Side-chain replacements in a minibinder against Darcynin

The target is Darcynin from Alphaproteobacteria, possibly one domain of the protein, with this sequence: MTWTIFVTLRATPQWLQQTPQDRETIAAACLAEVMVDDRVTMRFFDAEAFSGVCSDVAVFETTDMVAYYFTMERLRNTALISAPYFEIVAIIPALENGFRLFRRAEQERAA

The site spans a helix, the loop after it and part of a strand. The starting binder is a helical, 85-residue minibinder: SLKKLNKELSKLIKEVERVVEEMKAKGQLEKDKSAEKLRKNLNAAKVLVRYDEDTGTYKASDEISAKVLIKMLRKALKKFRKDNG

Folding the sequences together gives this model.
């Protein structure tokens, strides 16, 4: 069962003061320390132009929520959070088609 | 150009993938410090690039990203090869 976790982020002034090259270098170095468990994947989305509440969204996918939790602990230990370069605004865990999965499980239980 | 840099980057990512998979298959990945660094840098690169399914290649969004990632992966691969002959 795959979880999708939407982590909304707000870029800080400290991040916004970095050059594009420094931002890329910092992100690559920090992500190398975070994304060490191949049971967890991440995609990153720019949201600044569309949202008044966050600048970016990190989307994690995993079948193992404990692996996700450890990944987030590693993230908090990097400059991305500690400098701080980003603040975590919200964490929204979700199941793709979760209601359809529930219906299937209810049908199998009743059989 | 970005197109040329992305060809280079994609080739490099695939080479690093092969090296990491070989070390994993040998059971040596976690025991070799330079191989583990290479795996970590590969994972970071794969978050920062897009995979183009039509061409089967990895693409950075701009020249700055491509250059930073190429430099990072080349440095880690060079260190691995020095350590492992």
């Amino acid at each position: 069962m795959t979880w999708t976790i939407f982590v909304t982020l707000r870029a800080t002034p400290q991040w916004l003061q970095q050059t594009p090259q420094d931002r890329e270098t910092i992100a690559a170095a920090c992500l190398a320390e975070v994304m060490v468990d191949d049971r967890v994947t991440m995609r990153f989305f720019d949201a600044e132009a569309f949202s008044g509440v966050c600048s970016d969204v990190a989307v994690f996918e995993t079948t193992d929520m404990v692996a996700y939790y450890f990944t987030m602990e590693r993230l908090r230990n990097t400059a991305l959070i500690s400098a701080p370069y980003f603040e975590i605004v919200a964490i929204i865990p979700a199941l793709e088609n979760g209601f359809r999965l529930f219906r299937r499980a209810e049908q199998e239980r009743a059989a | 150009s970005l197109k040329k840099l992305n060809k280079e980057l994609s080739k490099l990512i695939k080479e690093v993938e092969r090296v990491v998979e070989e070390m994993k298959a040998k059971g040596q990945l976690e025991k070799d410090k330079s191989a583990e660094k290479l795996r970590k840098n590969l994972n970071a690169a794969k978050v920062l690039v897009r995979y183009d399914e039509d061409t089967g290649t990895y693409k950075a969004s701009d020249e700055i990203s491509a250059k930073v990632l190429i430099k990072m992966l080349r440095k880690a691969l060079k260190k691995f090869r020095k350590d492992n002959g």

On the target helix, Pro20, Gln21 and Glu24 lead into a nonpolar patch of Ala28, Leu31 and Ala32. The loop carries Met35, Val36 and Asp38, and the strand Met42 and Phe44. All structures, gains, losses and neutral effects described here are computed, not measured. Each design makes one replacement in the reference, the best design so far.

With alanine in place of Ser65 on binder helix 3, the design ranks about level with the start. The hydrogen bond to target Glu24 disappears while contact with that residue remains, suggesting that the hydroxyl adds little. Serine is retained.

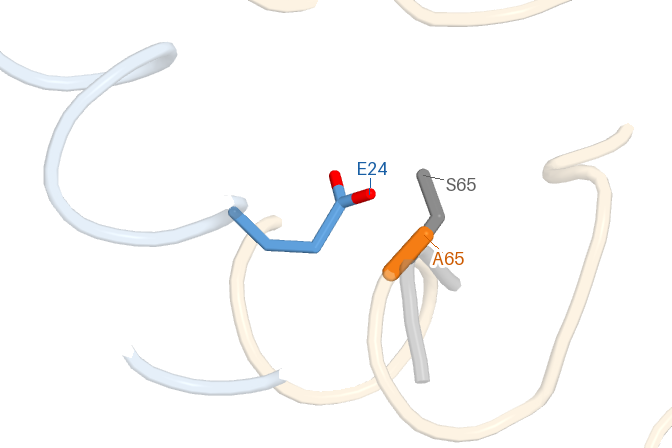
Alanine in place of Ser65 beside target Glu24, with the old side chain gray, the new one orange and the target blue. Throughout, dashed lines are the polar contacts of just the one model drawn; the text counts only contacts that most of the models share.

Aspartate in place of Met72, also on helix 3, gives a far poorer predicted binder. Methionine rests against target Ala28, which the shorter aspartate hardly reaches. A charge beside this nonpolar surface probably adds to the cost. Methionine stays.

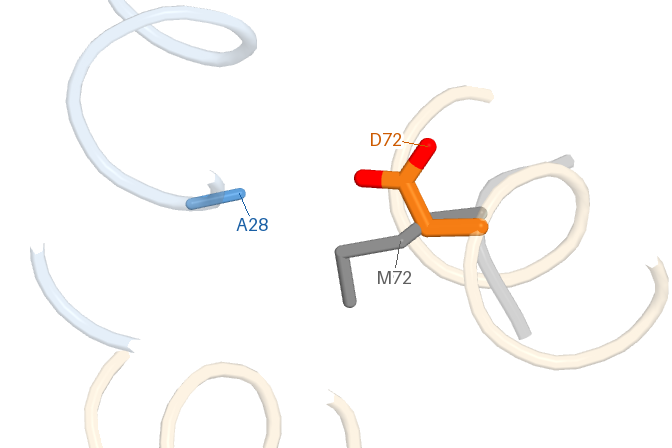
Aspartate in place of Met72, with target Ala28.

Isoleucine in place of Val47 on helix 2 improves the modelled interface. Valine contacts target Leu31, whereas isoleucine meets Met35, so the extra carbon may help it reach nonpolar surface toward the loop. This design becomes the reference.

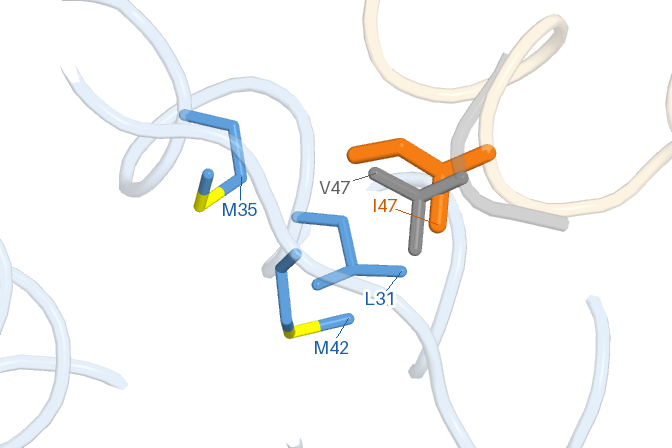
Isoleucine in place of Val47, with target Leu31, Met35 and Met42.

Threonine in place of Asn41 on helix 2 ranks far lower and is dropped. Both residues only graze target Ala32, so the contacts do not explain the loss. Threonine's branching next to the backbone may suit this stretch of helix poorly.

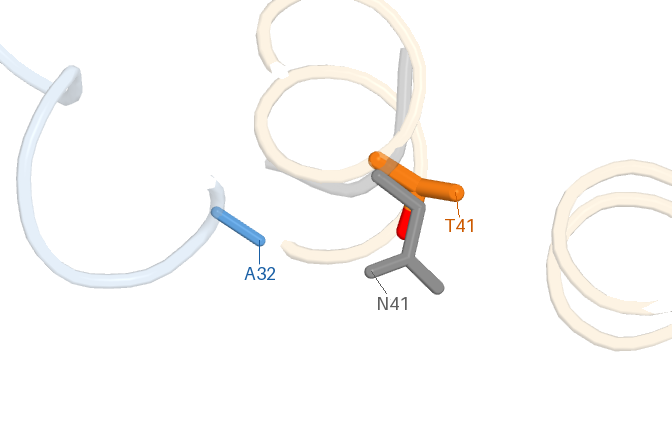
Threonine in place of Asn41, with target Ala32.

With glycine in place of Lys40 on helix 2, predicted affinity is higher. Lysine lies against target Ala32 and Val36 and forms a salt bridge with Glu33, while glycine makes only glancing contacts. However, binder Asn43 gains a hydrogen bond to target Asp38, and binder Ile47 reaches target Met42. Removing the long side chain may let its neighbours settle more favorably. Glycine is carried forward.

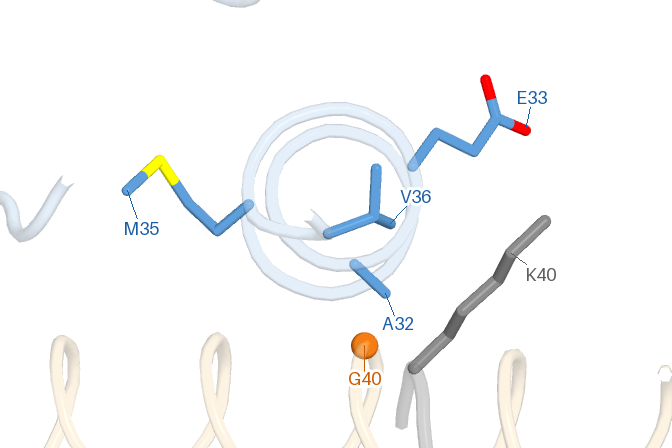
Glycine in place of Lys40, with target Ala32, Glu33, Met35 and Val36.

When valine stands in place of Leu48 on helix 2, the modelled interface deteriorates. Leucine covers target Ala28 and Leu31, but valine merely brushes Glu24, and neighbouring contacts shift. The shorter side chain probably leaves the nonpolar patch underfilled, and the reference keeps leucine.

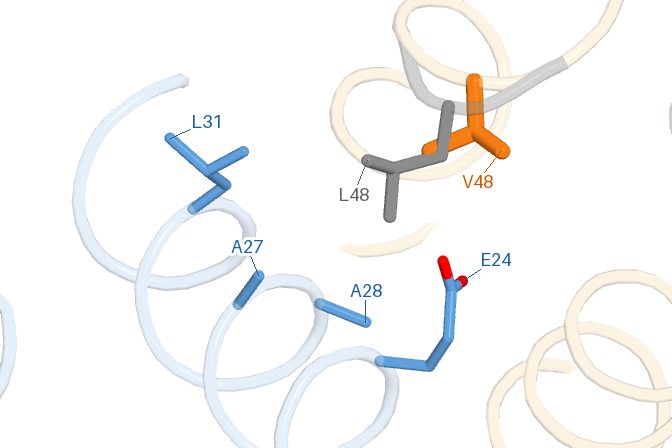
Valine in place of Leu48, with target Glu24, Ala27, Ala28 and Leu31.

Leucine in place of Ile64 on helix 3 makes a poorer predicted binder and is not kept. It preserves the contacts with target Pro20 and Gln21 and adds Glu24, but binder Val68 loses touch with target Thr25. The two isomers differ in branching, which may alter how helix 3 sits.

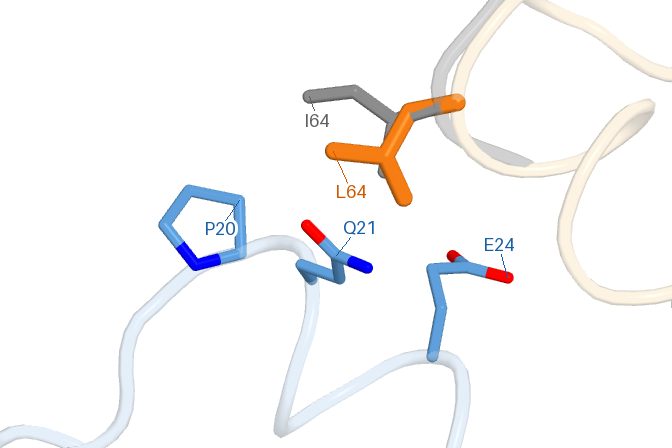
Leucine in place of Ile64, with target Pro20, Gln21 and Glu24.

The design with histidine in place of Asn43 on helix 2 ranks lower. Like asparagine, histidine hydrogen-bonds to the target's Met35 backbone and to Asp38. It also presses against both residues, and binder Lys24 gains a salt bridge to Asp38. These added contacts do not account for the decline, though the ring may fit the loop less comfortably. Asparagine stays.

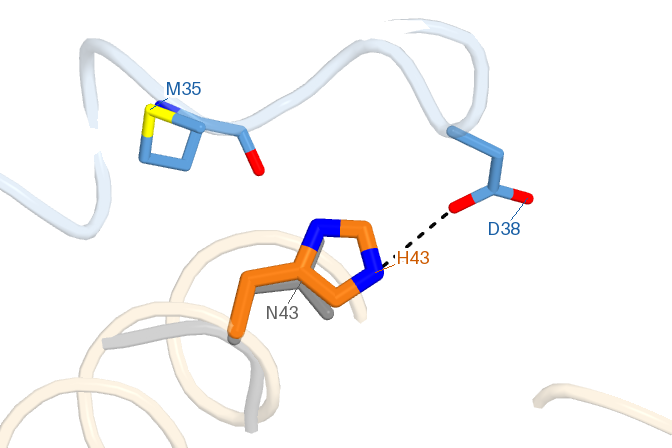
Histidine in place of Asn43, with target Met35 and Asp38.

Tryptophan in place of Asn41 leaves predicted affinity about the same. Where asparagine scarcely meets target Ala32, the indole spreads over Ala28, Ala29 and Ala32, and binder Met72 gains contacts with target Thr25 and Ala29. There seems to be room for bulk here but little benefit, and the reference is unchanged.

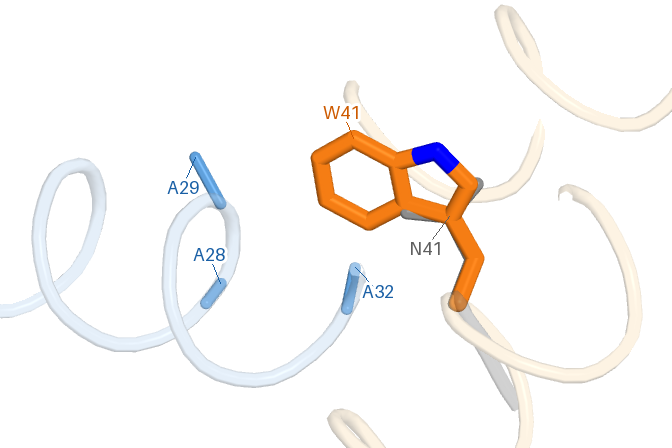
Tryptophan in place of Asn41, with target Ala28, Ala29 and Ala32.

Methionine in place of Arg39 on helix 2 yields a better predicted binder. Arginine's hydrogen bond to the target's Val36 backbone and salt bridge with Asp38 give way to packing against both residues. Binder Lys24 now pairs with Asp38 and binder Glu36 meets Val36, although binder Ile47 and Val68 lose target Met35 and Thr25, respectively. A flexible nonpolar chain may suit the loop when another residue can balance its charge. This design is the new reference.

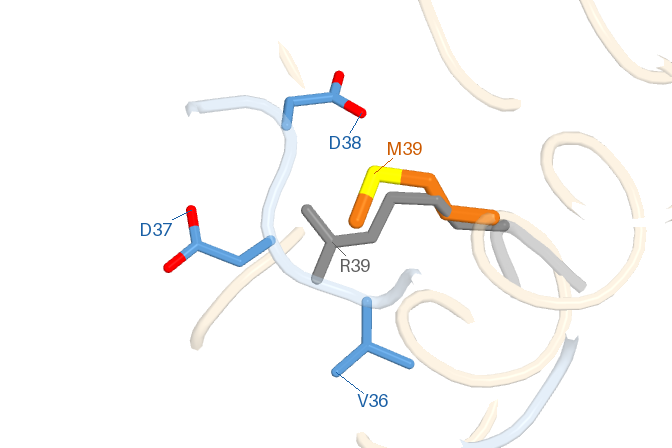
Methionine in place of Arg39, with target Val36, Asp37 and Asp38.

With arginine in place of Val68 on helix 3, predicted affinity is lower. Packing against target Glu24 is exchanged for a hydrogen bond to Thr25. Binder Leu48, Ile64 and Ser65 each lose some packing, and binder Glu30 comes close to the similarly charged target Asp38. Despite new contacts at binder Asn43 and Ala44, the long side chain appears to unsettle the wider fit. Valine is retained.

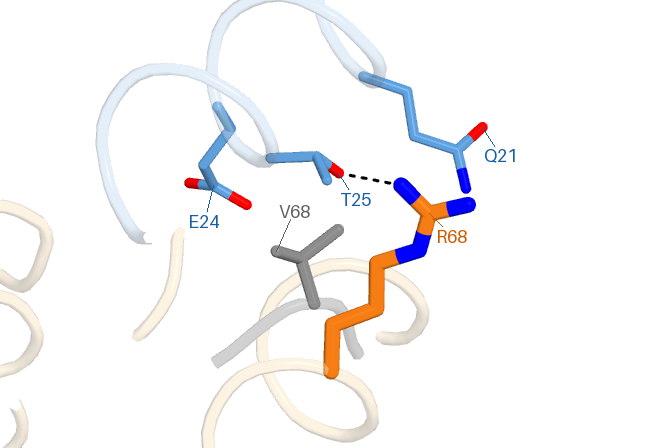
Arginine in place of Val68, with target Gln21, Glu24 and Thr25.

Asparagine in place of Glu36 on helix 2 has little effect on the ranking. A hydrogen bond to the backbone of target Val36 replaces packing against that residue, and binder Lys24 loses its packing against target Asp38. The exchange seems roughly even and is not adopted.

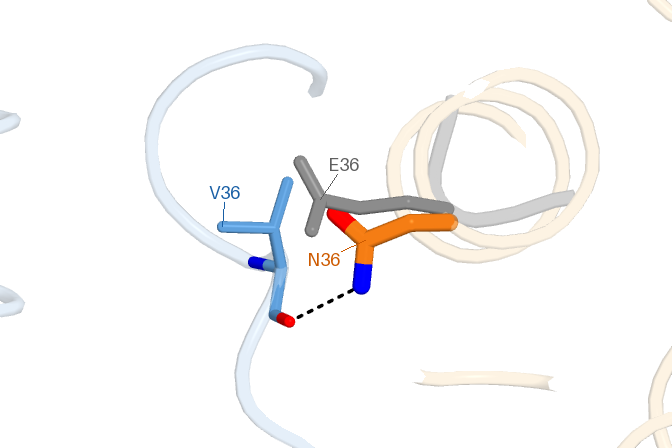
Asparagine in place of Glu36, with target Val36.

With phenylalanine in place of Asn43, the modelled interface deteriorates sharply. The ring lies against target Met35 and Asp38 but cannot reproduce asparagine's hydrogen bonds to them. Histidine keeps those bonds and costs less, which suggests that both polarity and compact size matter. Asparagine again remains.

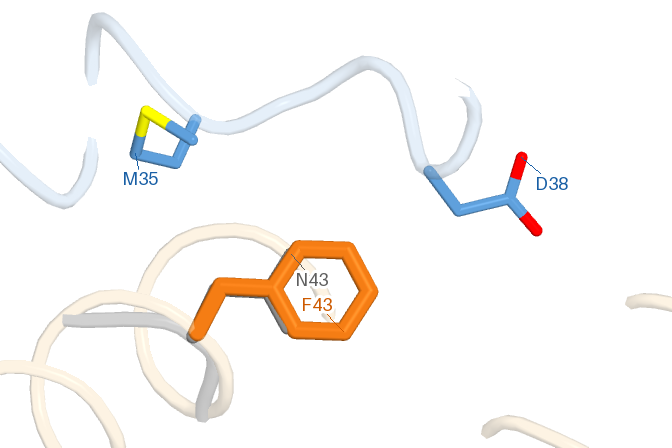
Phenylalanine in place of Asn43, with target Met35 and Asp38.

Leucine in place of Ile47 ranks lower and is set aside. Either side chain contacts target Met42, but with leucine, binder Leu48 loses its packing against target Leu31, as does binder Lys24 against target Asp38. Isoleucine's shape may help hold these other contacts in position.

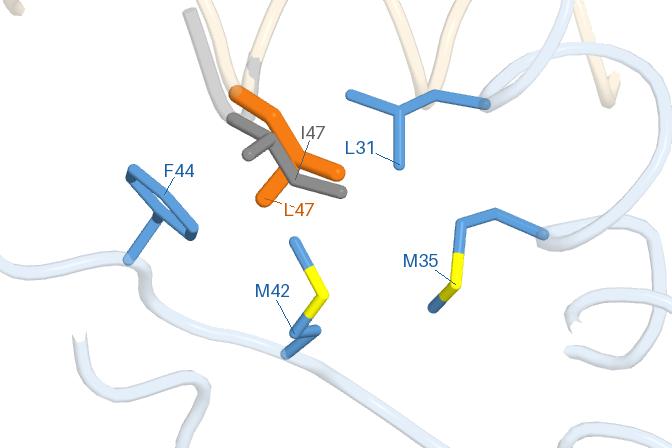
Leucine in place of Ile47, with target Leu31, Met35, Met42 and Phe44.

Tyrosine in place of Ala44 on helix 2 produces a much poorer predicted binder. Alanine sits against target Leu31 and Ala32, whereas tyrosine extends across Ala27, Ala28 and Leu31. Binder Leu48 loses target Ala28, and binder Lys24 and Met39 lose packing against target Asp38. The ring probably wedges apart closely fitted surfaces, and alanine stays.

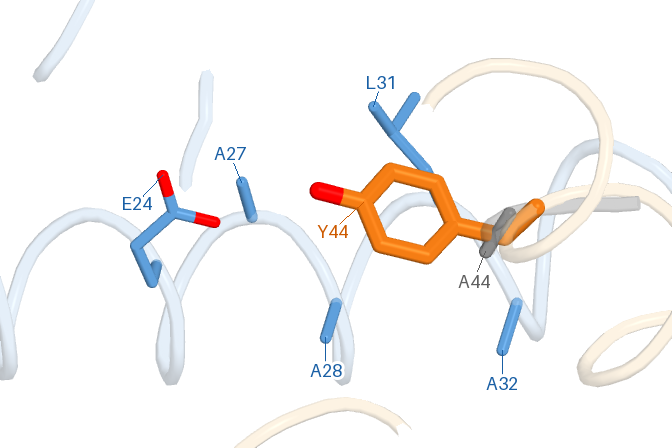
Tyrosine in place of Ala44, with target Glu24, Ala27, Ala28, Leu31 and Ala32.

For arginine in place of Glu36, predicted affinity is essentially unchanged. Contact with target Val36 becomes marginal and binder Lys24 loses packing against target Asp38, while binder Ala44 gains target Ala28. Tolerance of a reversed charge suggests a peripheral position. The reference keeps glutamate.

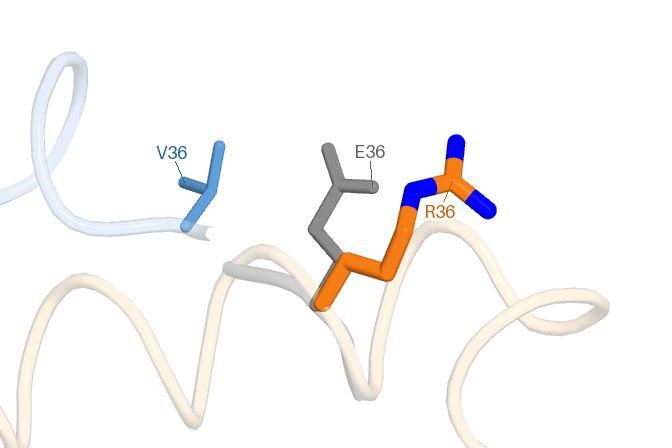
Arginine in place of Glu36, with target Val36.

Glutamine in place of Met72 ranks alongside the reference without displacing it. It maintains methionine's contact with target Ala28 and adds hydrogen bonds to the backbone of Ala28 and Ala29. Set against the aspartate result, this suggests that the position accepts polarity in a sufficiently long, uncharged side chain.

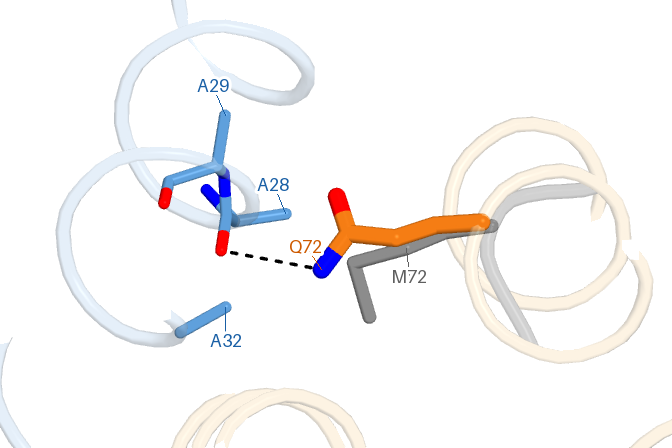
Glutamine in place of Met72, with target Ala28, Ala29 and Ala32.

The best design overall carries methionine in place of Arg39, glycine in place of Lys40 and isoleucine in place of Val47. It ranks far higher than the start, and its interface is predicted with confidence. Its sequence is: SLKKLNKELSKLIKEVERVVEEMKAKGQLEKDKSAEKLMGNLNAAKILVRYDEDTGTYKASDEISAKVLIKMLRKALKKFRKDNG

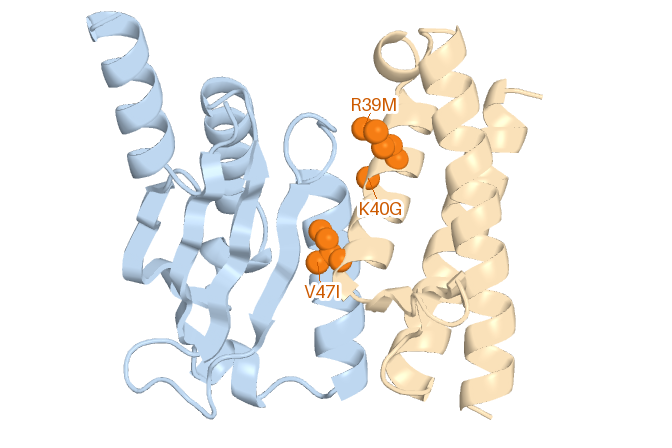
The final complex, with the target pale blue, the binder pale orange and side chains that differ from the start as orange spheres.

The predictions favor a binder whose helix 2 fits closely against the target's nonpolar patch and loop. That means a small alanine at binder position 44 against Leu31 and Ala32, leucine at 48 over Ala28 and Leu31, and isoleucine at 47 toward Met42. At the target loop, they favor asparagine at 43 for hydrogen bonds to the Met35 backbone and Asp38, methionine at 39 and glycine over lysine at 40, with binder Lys24 supplying the salt bridge to Asp38. On helix 3, they favor isoleucine at 64 against target Pro20 and Gln21, compact valine at 68 against Glu24, and a long, neutral side chain at 72 over Ala28. Binder positions 36 and 65 tolerate the replacements tried.

The predictions argue against rings at 43 and 44, threonine at 41, valine at 48, leucine at 47 or 64, arginine at 68 and aspartate at 72. Across this site, they appear to reward a fitting side-chain shape more reliably than added contacts.